# Designing a minibinder against NifW

The target is the nitrogenase-stabilizing/protective protein NifW from Synechococcus sp.

Target sequence: MSWNHNRRWKDFQALVNAEDYFAFFELPYDPRVVNVNRLHILRKFAQYLAPLEHFQGSEEEWLEQARQALEKAYQTFLTSTPQQEKLFRVFQDYGCPDPVGGCAGCSSSGERGECSPGIPA

Starting binder: NPFSSLSPKGKVLFVAGMMEMLERLEKIILMTMEEKGIYSPEKYNEYMKAAERFVKEIMLKLLNN

A model of the two together, with the target as the first chain:
Amino acid sequence: MSWNHNRRWKDFQALVNAEDYFAFFELPYDPRVVNVNRLHILRKFAQYLAPLEHFQGSEEEWLEQARQALEKAYQTFLTSTPQQEKLFRVFQDYGCPDPVGGCAGCSSSGERGECSPGIPA
Amino acid sequence: NPFSSLSPKGKVLFVAGMMEMLERLEKIILMTMEEKGIYSPEKYNEYMKAAERFVKEIMLKLLNN
Repeated sequence: MSWNHNRRWKDFQALVNAEDYFAFFELPYDPRVVNVNRLHILRKFAQYLAPLEHFQGSEEEWLEQARQALEKAYQTFLTSTPQQEKLFRVFQDYGCPDPVGGCAGCSSSGERGECSPGIPA
Repeated sequence: NPFSSLSPKGKVLFVAGMMEMLERLEKIILMTMEEKGIYSPEKYNEYMKAAERFVKEIMLKLLNN
């Protein structure tokens, strides 16, 4: 069994700079975003990896989840300010995996809404 | 190296430990730059890239023993 294309943990653990992680996972990125948000992106990356502690899949599957975690961490900072990050979270609820299926609940409803306990209707 | 692979927990801890060291170094770097009045985005990135390399060297030495 080979882990071709730099998708082996051995190669991952040797990565040095933040940019090397993006190159390893073949994730496109804007160098300015990474330079400005370097540690914040990696911090979010580590945060999104935490659920994989008990991961039951193969090493290759773990690395695929790690790739998705880095992509997600990076996307948080594409437009991030505190205000934009709040707005981006709303769009994450909107942007379901199926671009066609979720629009009815995307903009103002469909949250598991902790809207307000005092507004039942 | 036949033991370079880590368990899923080990992989998560490797990244988390690396980040914890980087966060501590970042705080020291930022505080020192502020105290010396030398902050710039360019110097910050230069120092953080050096910190990333230093932390990685430590982590790799730990894994190779």

All structures and outcomes here are computed predictions, untested by experiment.

## 1. F3Y and K11R

When F3Y and K11R are modeled, the complex is stabilized. In the binder's first helix, Arg11 keeps lysine's contacts with target Trp9 and Trp62 and also reaches Glu59. Its broad, positive tip plausibly suits this aromatic and acidic patch. Binder loop position 3 makes no steady contact either way, but neither substitution is tested alone. Both carry forward into the incumbent, the best design so far.

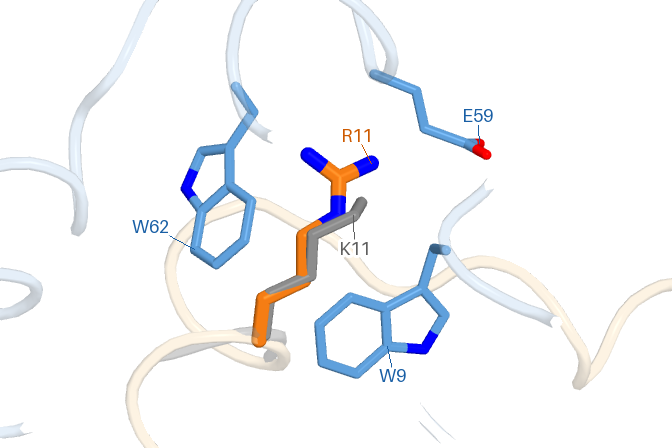
K11R, with the old side chain gray, the new one orange, and target Trp9, Glu59 and Trp62 blue. Here and below, any dashes link polar atoms that lie close in one sampled model; a bond that most other predictions lack is treated as absent in the text.

## 2. Y3S and L22M

With Y3S and L22M, predicted binding suffers, and the incumbent stays. Binder position 3 still has no steady partner, while Met22 rests against target Leu39 as leucine does. Elsewhere, binder Asn45 and Lys49 lose hydrogen bonds to target Asn35 and Asn17, suggesting an indirect cost to the second helix.

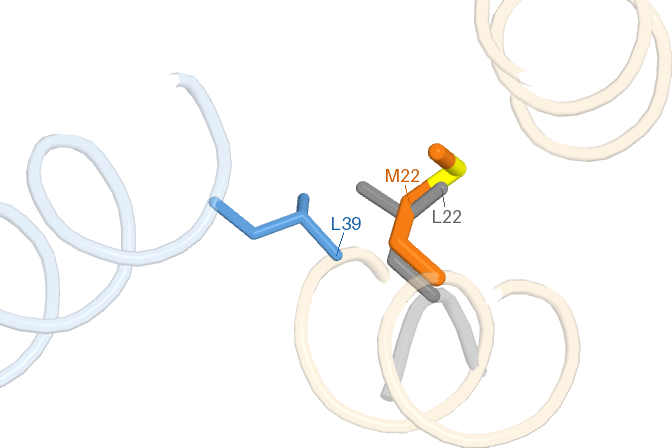
L22M beside target Leu39.

## 3. L6M and E26R

The L6M, E26R candidate is predicted to bind far worse than the incumbent and is dropped. Binder Met6 keeps the loop's contact with target Trp9. Binder Arg26 stays on target Leu39 and hydrogen-bonds to the Gly105 backbone, but the charge reversal removes a salt bridge to target Arg43. Hydrogen bonds to target Asn35, Glu53 and Glu59 also disappear, so the cost may be widely spread.

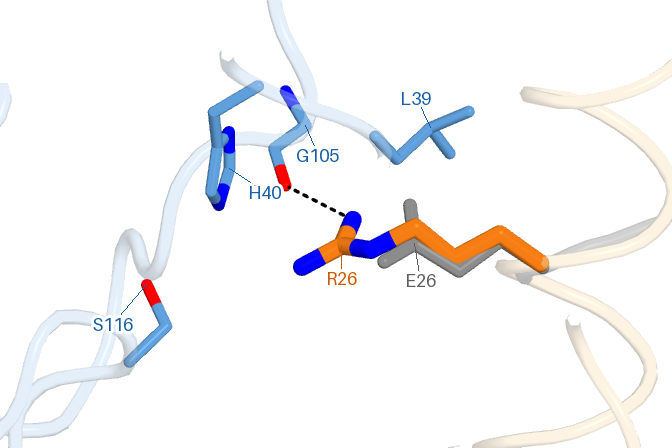
E26R with target Leu39, His40, Gly105 and Ser116, the old binder overlaid on the new pose.

## 4. P8K and K49W

Modeling P8K and K49W strongly destabilizes the complex, so neither is kept. In the incumbent, Pro8 lies against target Phe55, while Lys49 in the second helix contacts target Asn17 and Arg38 and pairs with Glu19. Tryptophan cannot form that salt bridge, but the candidate cannot be placed reliably, so its contacts are unknown.

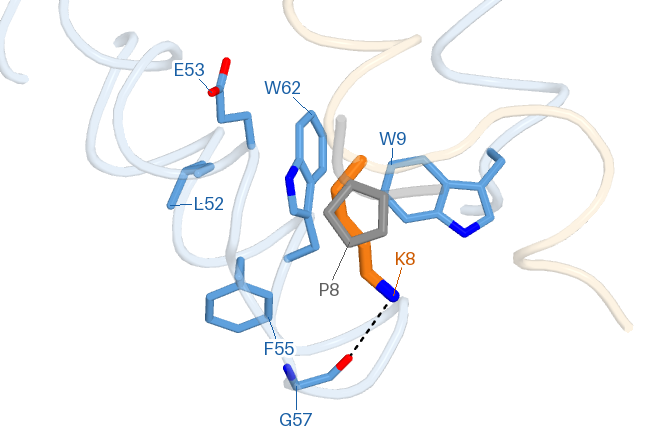
P8K with target Trp9, Glu53, Phe55 and Trp62.

## 5. P2L and F54M

Predicted binding weakens with P2L and F54M, and the incumbent stands. Neither binder position, in the opening loop and second helix respectively, steadily touches the target before or after. Binder Tyr3 gains contacts while others, including binder Val15 with target Phe45, are lost. Local contacts do not explain the result.

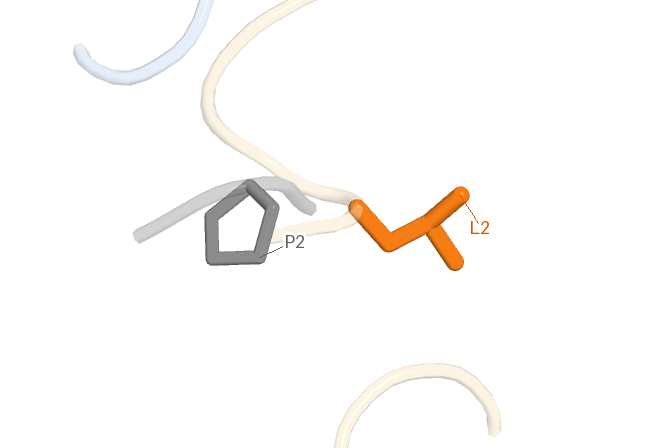
P2L, the old binder overlaid on the new pose, with no target residue near enough to draw.

## 6. P8A and R11I

In the model, the P8A, R11I candidate looks like a worse binder than the incumbent and is set aside. Binder Ala8 only grazes target Phe55, where proline sits snugly. Binder Ile11 keeps both target tryptophans and adds Phe12 and Gln13, but leaves Glu59, which also loses its hydrogen bond to binder Ser5. The added packing may not repay these losses.

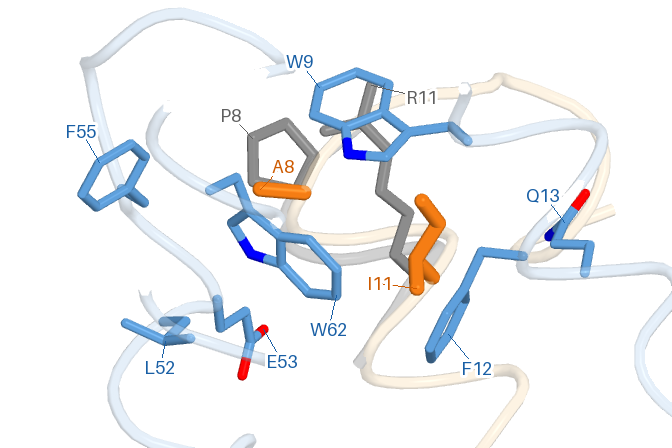
R11I and P8A with target Trp9, Phe12, Phe55 and Trp62, the old binder overlaid on the new pose.

## 7. S5K, P8A, R11I and A16K

When S5K, P8A, R11I and A16K are modeled, the complex is destabilized, and none carries forward. Binder Lys16 forms a salt bridge with target Glu53 where alanine has no partner. However, binder Lys5 and Ile11 both give up target Glu59, and binder Ala8 meets target Trp62 instead of Phe55. The new charge pair does not rescue this combination.

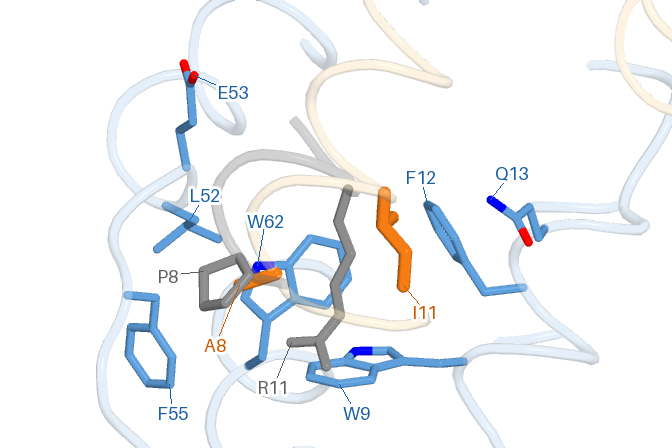
R11I and P8A with target Trp9, Phe12, Phe55 and Trp62.

## 8. P8Y and R11W

With P8Y and R11W, computed binding suffers, leaving the incumbent in place. Binder Tyr8 spreads beyond target Phe55 and hydrogen-bonds to the backbone of Gly57, Ser58 and Glu59. Binder Trp11 trades target Trp9 and Glu59 for Phe12 and Gln13. Neighboring binder residues Ser5, Leu6 and Lys9 lose contacts, suggesting that the large rings displace this end of the binder.

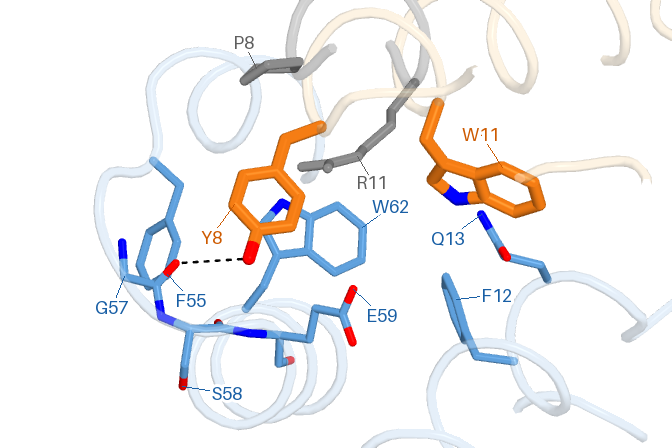
P8Y and R11W with target Phe12, Phe55, Glu59 and Trp62, the old binder overlaid on the new pose.

## 9. E23Y and L63N

The E23Y, L63N candidate is expected to bind much worse than the incumbent and is discarded. In the first helix, binder Tyr23 touches target Leu39 and Arg43, but replaces glutamate's salt bridge to Arg43 with a hydrogen bond. Binder Asn63 loses leucine's faint contact with target Gln13. The missing charge pair may matter, as may the withdrawal of binder Met19 from target Leu39 and Arg43.

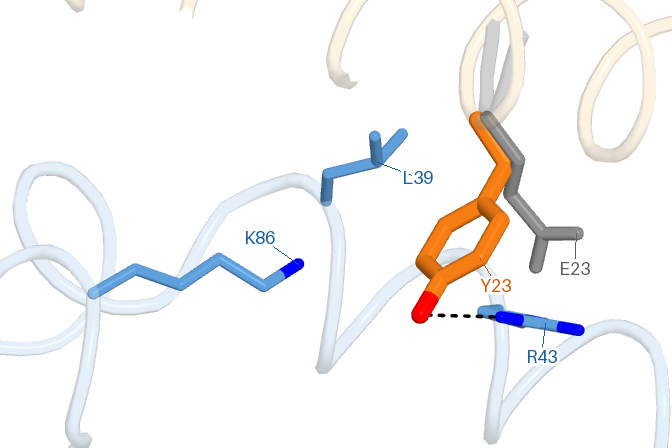
E23Y with target Leu39, Arg43 and Lys86, the old binder overlaid on the new pose.

## 10. N1S and P41V

Modeling N1S and P41V stabilizes the complex, and both join the incumbent. Binder position 1 has no steady partner before or after. In the second helix, Val41 reaches target Asn35 and Phe88, whereas proline makes no lasting contact. This branched, nonpolar side chain plausibly extends the interface, although its effect is not isolated.

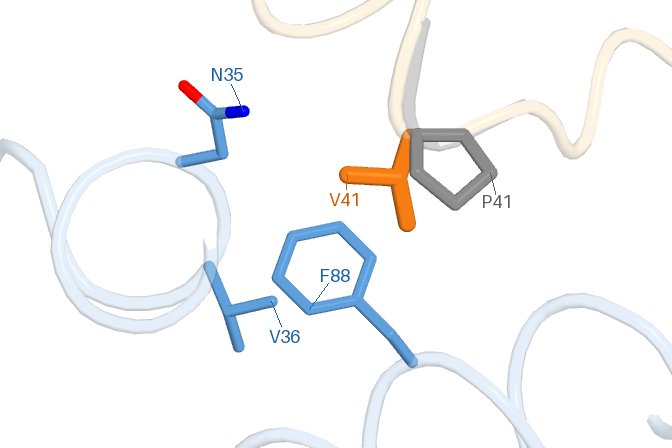
P41V with target Asn35, Val36 and Phe88, the old binder overlaid on the new pose.

## 11. L6M and Y47F

Predicted binding is essentially unaffected by L6M and Y47F, so the incumbent stays. Binder Met6 covers target Trp9 as leucine does, and position 47 in the second helix has no steady partner with either ring. Both conservative substitutions appear tolerated.

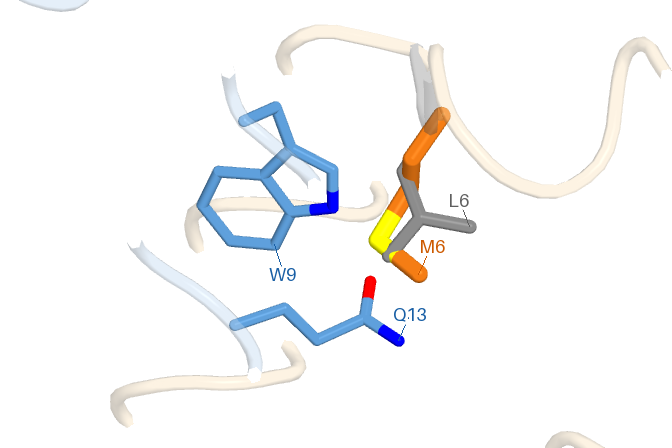
L6M with target Trp9 and Gln13.

## 12. V15F and E26R

The modeled V15F, E26R candidate looks neither better nor worse than the incumbent and is not kept. In the first helix, Phe15 retains target Phe45, Ala46 and Leu49 and exchanges Phe12 for Tyr21. Binder position 26 stays on target Leu39, this time with no salt bridge to lose. Gains around target Leu87 and Phe88 may offset losses at Trp9, Arg43 and Glu59.

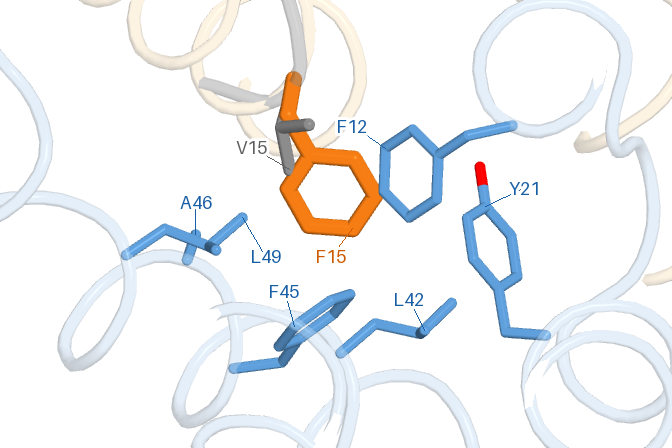
V15F with target Phe12, Tyr21, Phe45, Ala46 and Leu49.

## 13. L6M, L13K, V15F and E26R

When L6M, L13K, V15F and E26R are modeled, the complex is slightly stabilized, and all four enter the incumbent. Binder Phe15 adds target Tyr21 while keeping valine's partners, and binder Met6 holds target Trp9. Binder Leu30 and Met33 gain target Phe88. This packing may outweigh repulsion between binder Arg26 and target Arg43. Binder position 13 makes no steady contact either way, and no single substitution can take the credit.

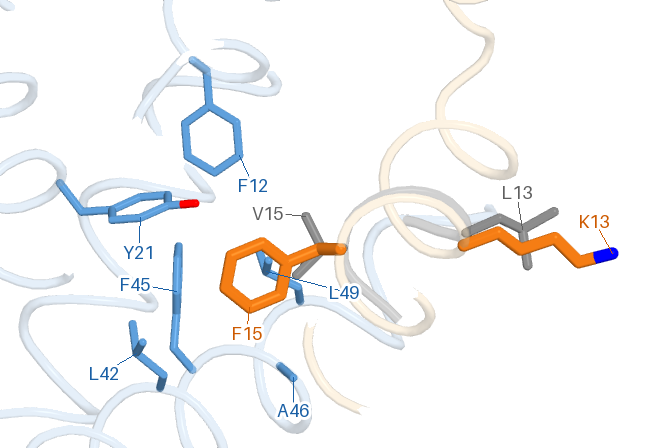
V15F and L13K with target Phe12, Tyr21, Phe45, Ala46 and Leu49.

## 14. Y3F, R11I, F15I and V41I

With Y3F, R11I, F15I and V41I, predicted binding is about unchanged, and the incumbent remains. Binder Ile11 swaps target Glu59 for Phe12 and Gln13, while the smaller Ile15 loses target Tyr21 and Phe45. Binder Ile41 trades target Gln84 for Phe91, and binder Phe3 loses only glancing contacts. These gains and losses may cancel.

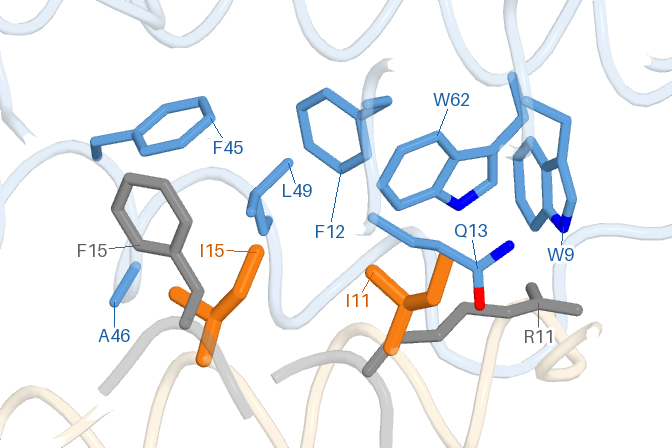
F15I and R11I with target Trp9, Phe12, Phe45, Leu49 and Trp62.

## 15. S5K and Y47L

The S5K, Y47L candidate is predicted to bind about as well as the incumbent and is not adopted. Binder Ser5 only brushes target Trp9 here, so there may be little to lose, though lysine brings a like charge near target Arg8. Binder position 47 still lacks a steady partner.

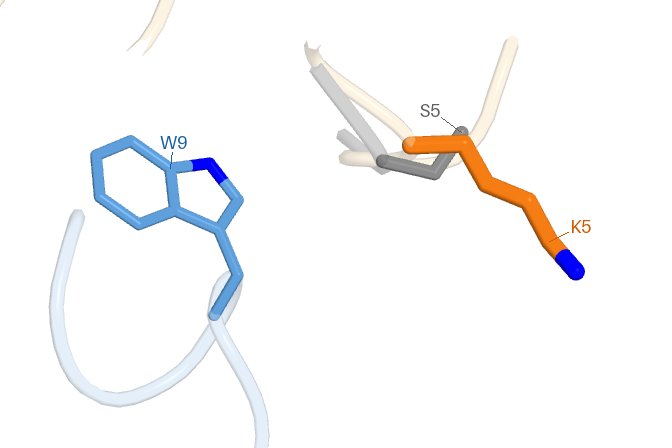
S5K with target Trp9.

## The final design

Candidate 13 is the best overall and is predicted to bind far better than the starting design. It carries N1S, F3Y, L6M, K11R, L13K, V15F, E26R and P41V.

Final sequence: SPYSSMSPKGRVKFFAGMMEMLERLRKIILMTMEEKGIYSVEKYNEYMKAAERFVKEIMLKLLNN

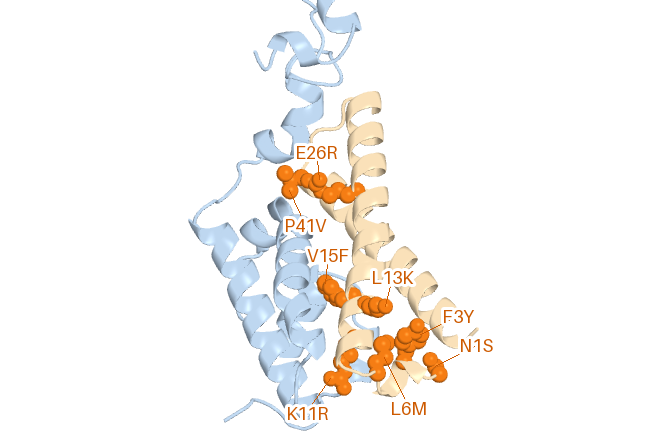
The final complex, with the target pale blue, the binder pale orange, and side chains that differ from the start as orange spheres.

## What NifW wants from a binder

The predictions favor a largely nonpolar face along the binder's opening loop and first helix. Leucine or methionine at 6 covers target Trp9, valine or phenylalanine at 15 meets the patch around target Phe45, and binder Met19 and Leu22 cover target Leu39. Favored designs also keep Pro8 against target Phe55, Arg11 among target Trp9, Glu59 and Trp62, and Glu23 paired with target Arg43. Position 26 can carry either charge, depending on context.

In the second helix, the favored design has a branched, nonpolar residue at 41 near target Asn35. Binder Asn45, Lys49, Glu52 and Lys56 supply a polar network around target Gln13, Asn17, Glu19 and Arg38, though only position 49 is varied.

The predictions disfavor combinations that replace binder Pro8, put large rings at both 8 and 11, or remove the charge at 23 or 49. Every candidate combines substitutions, so these preferences for individual positions remain inferences.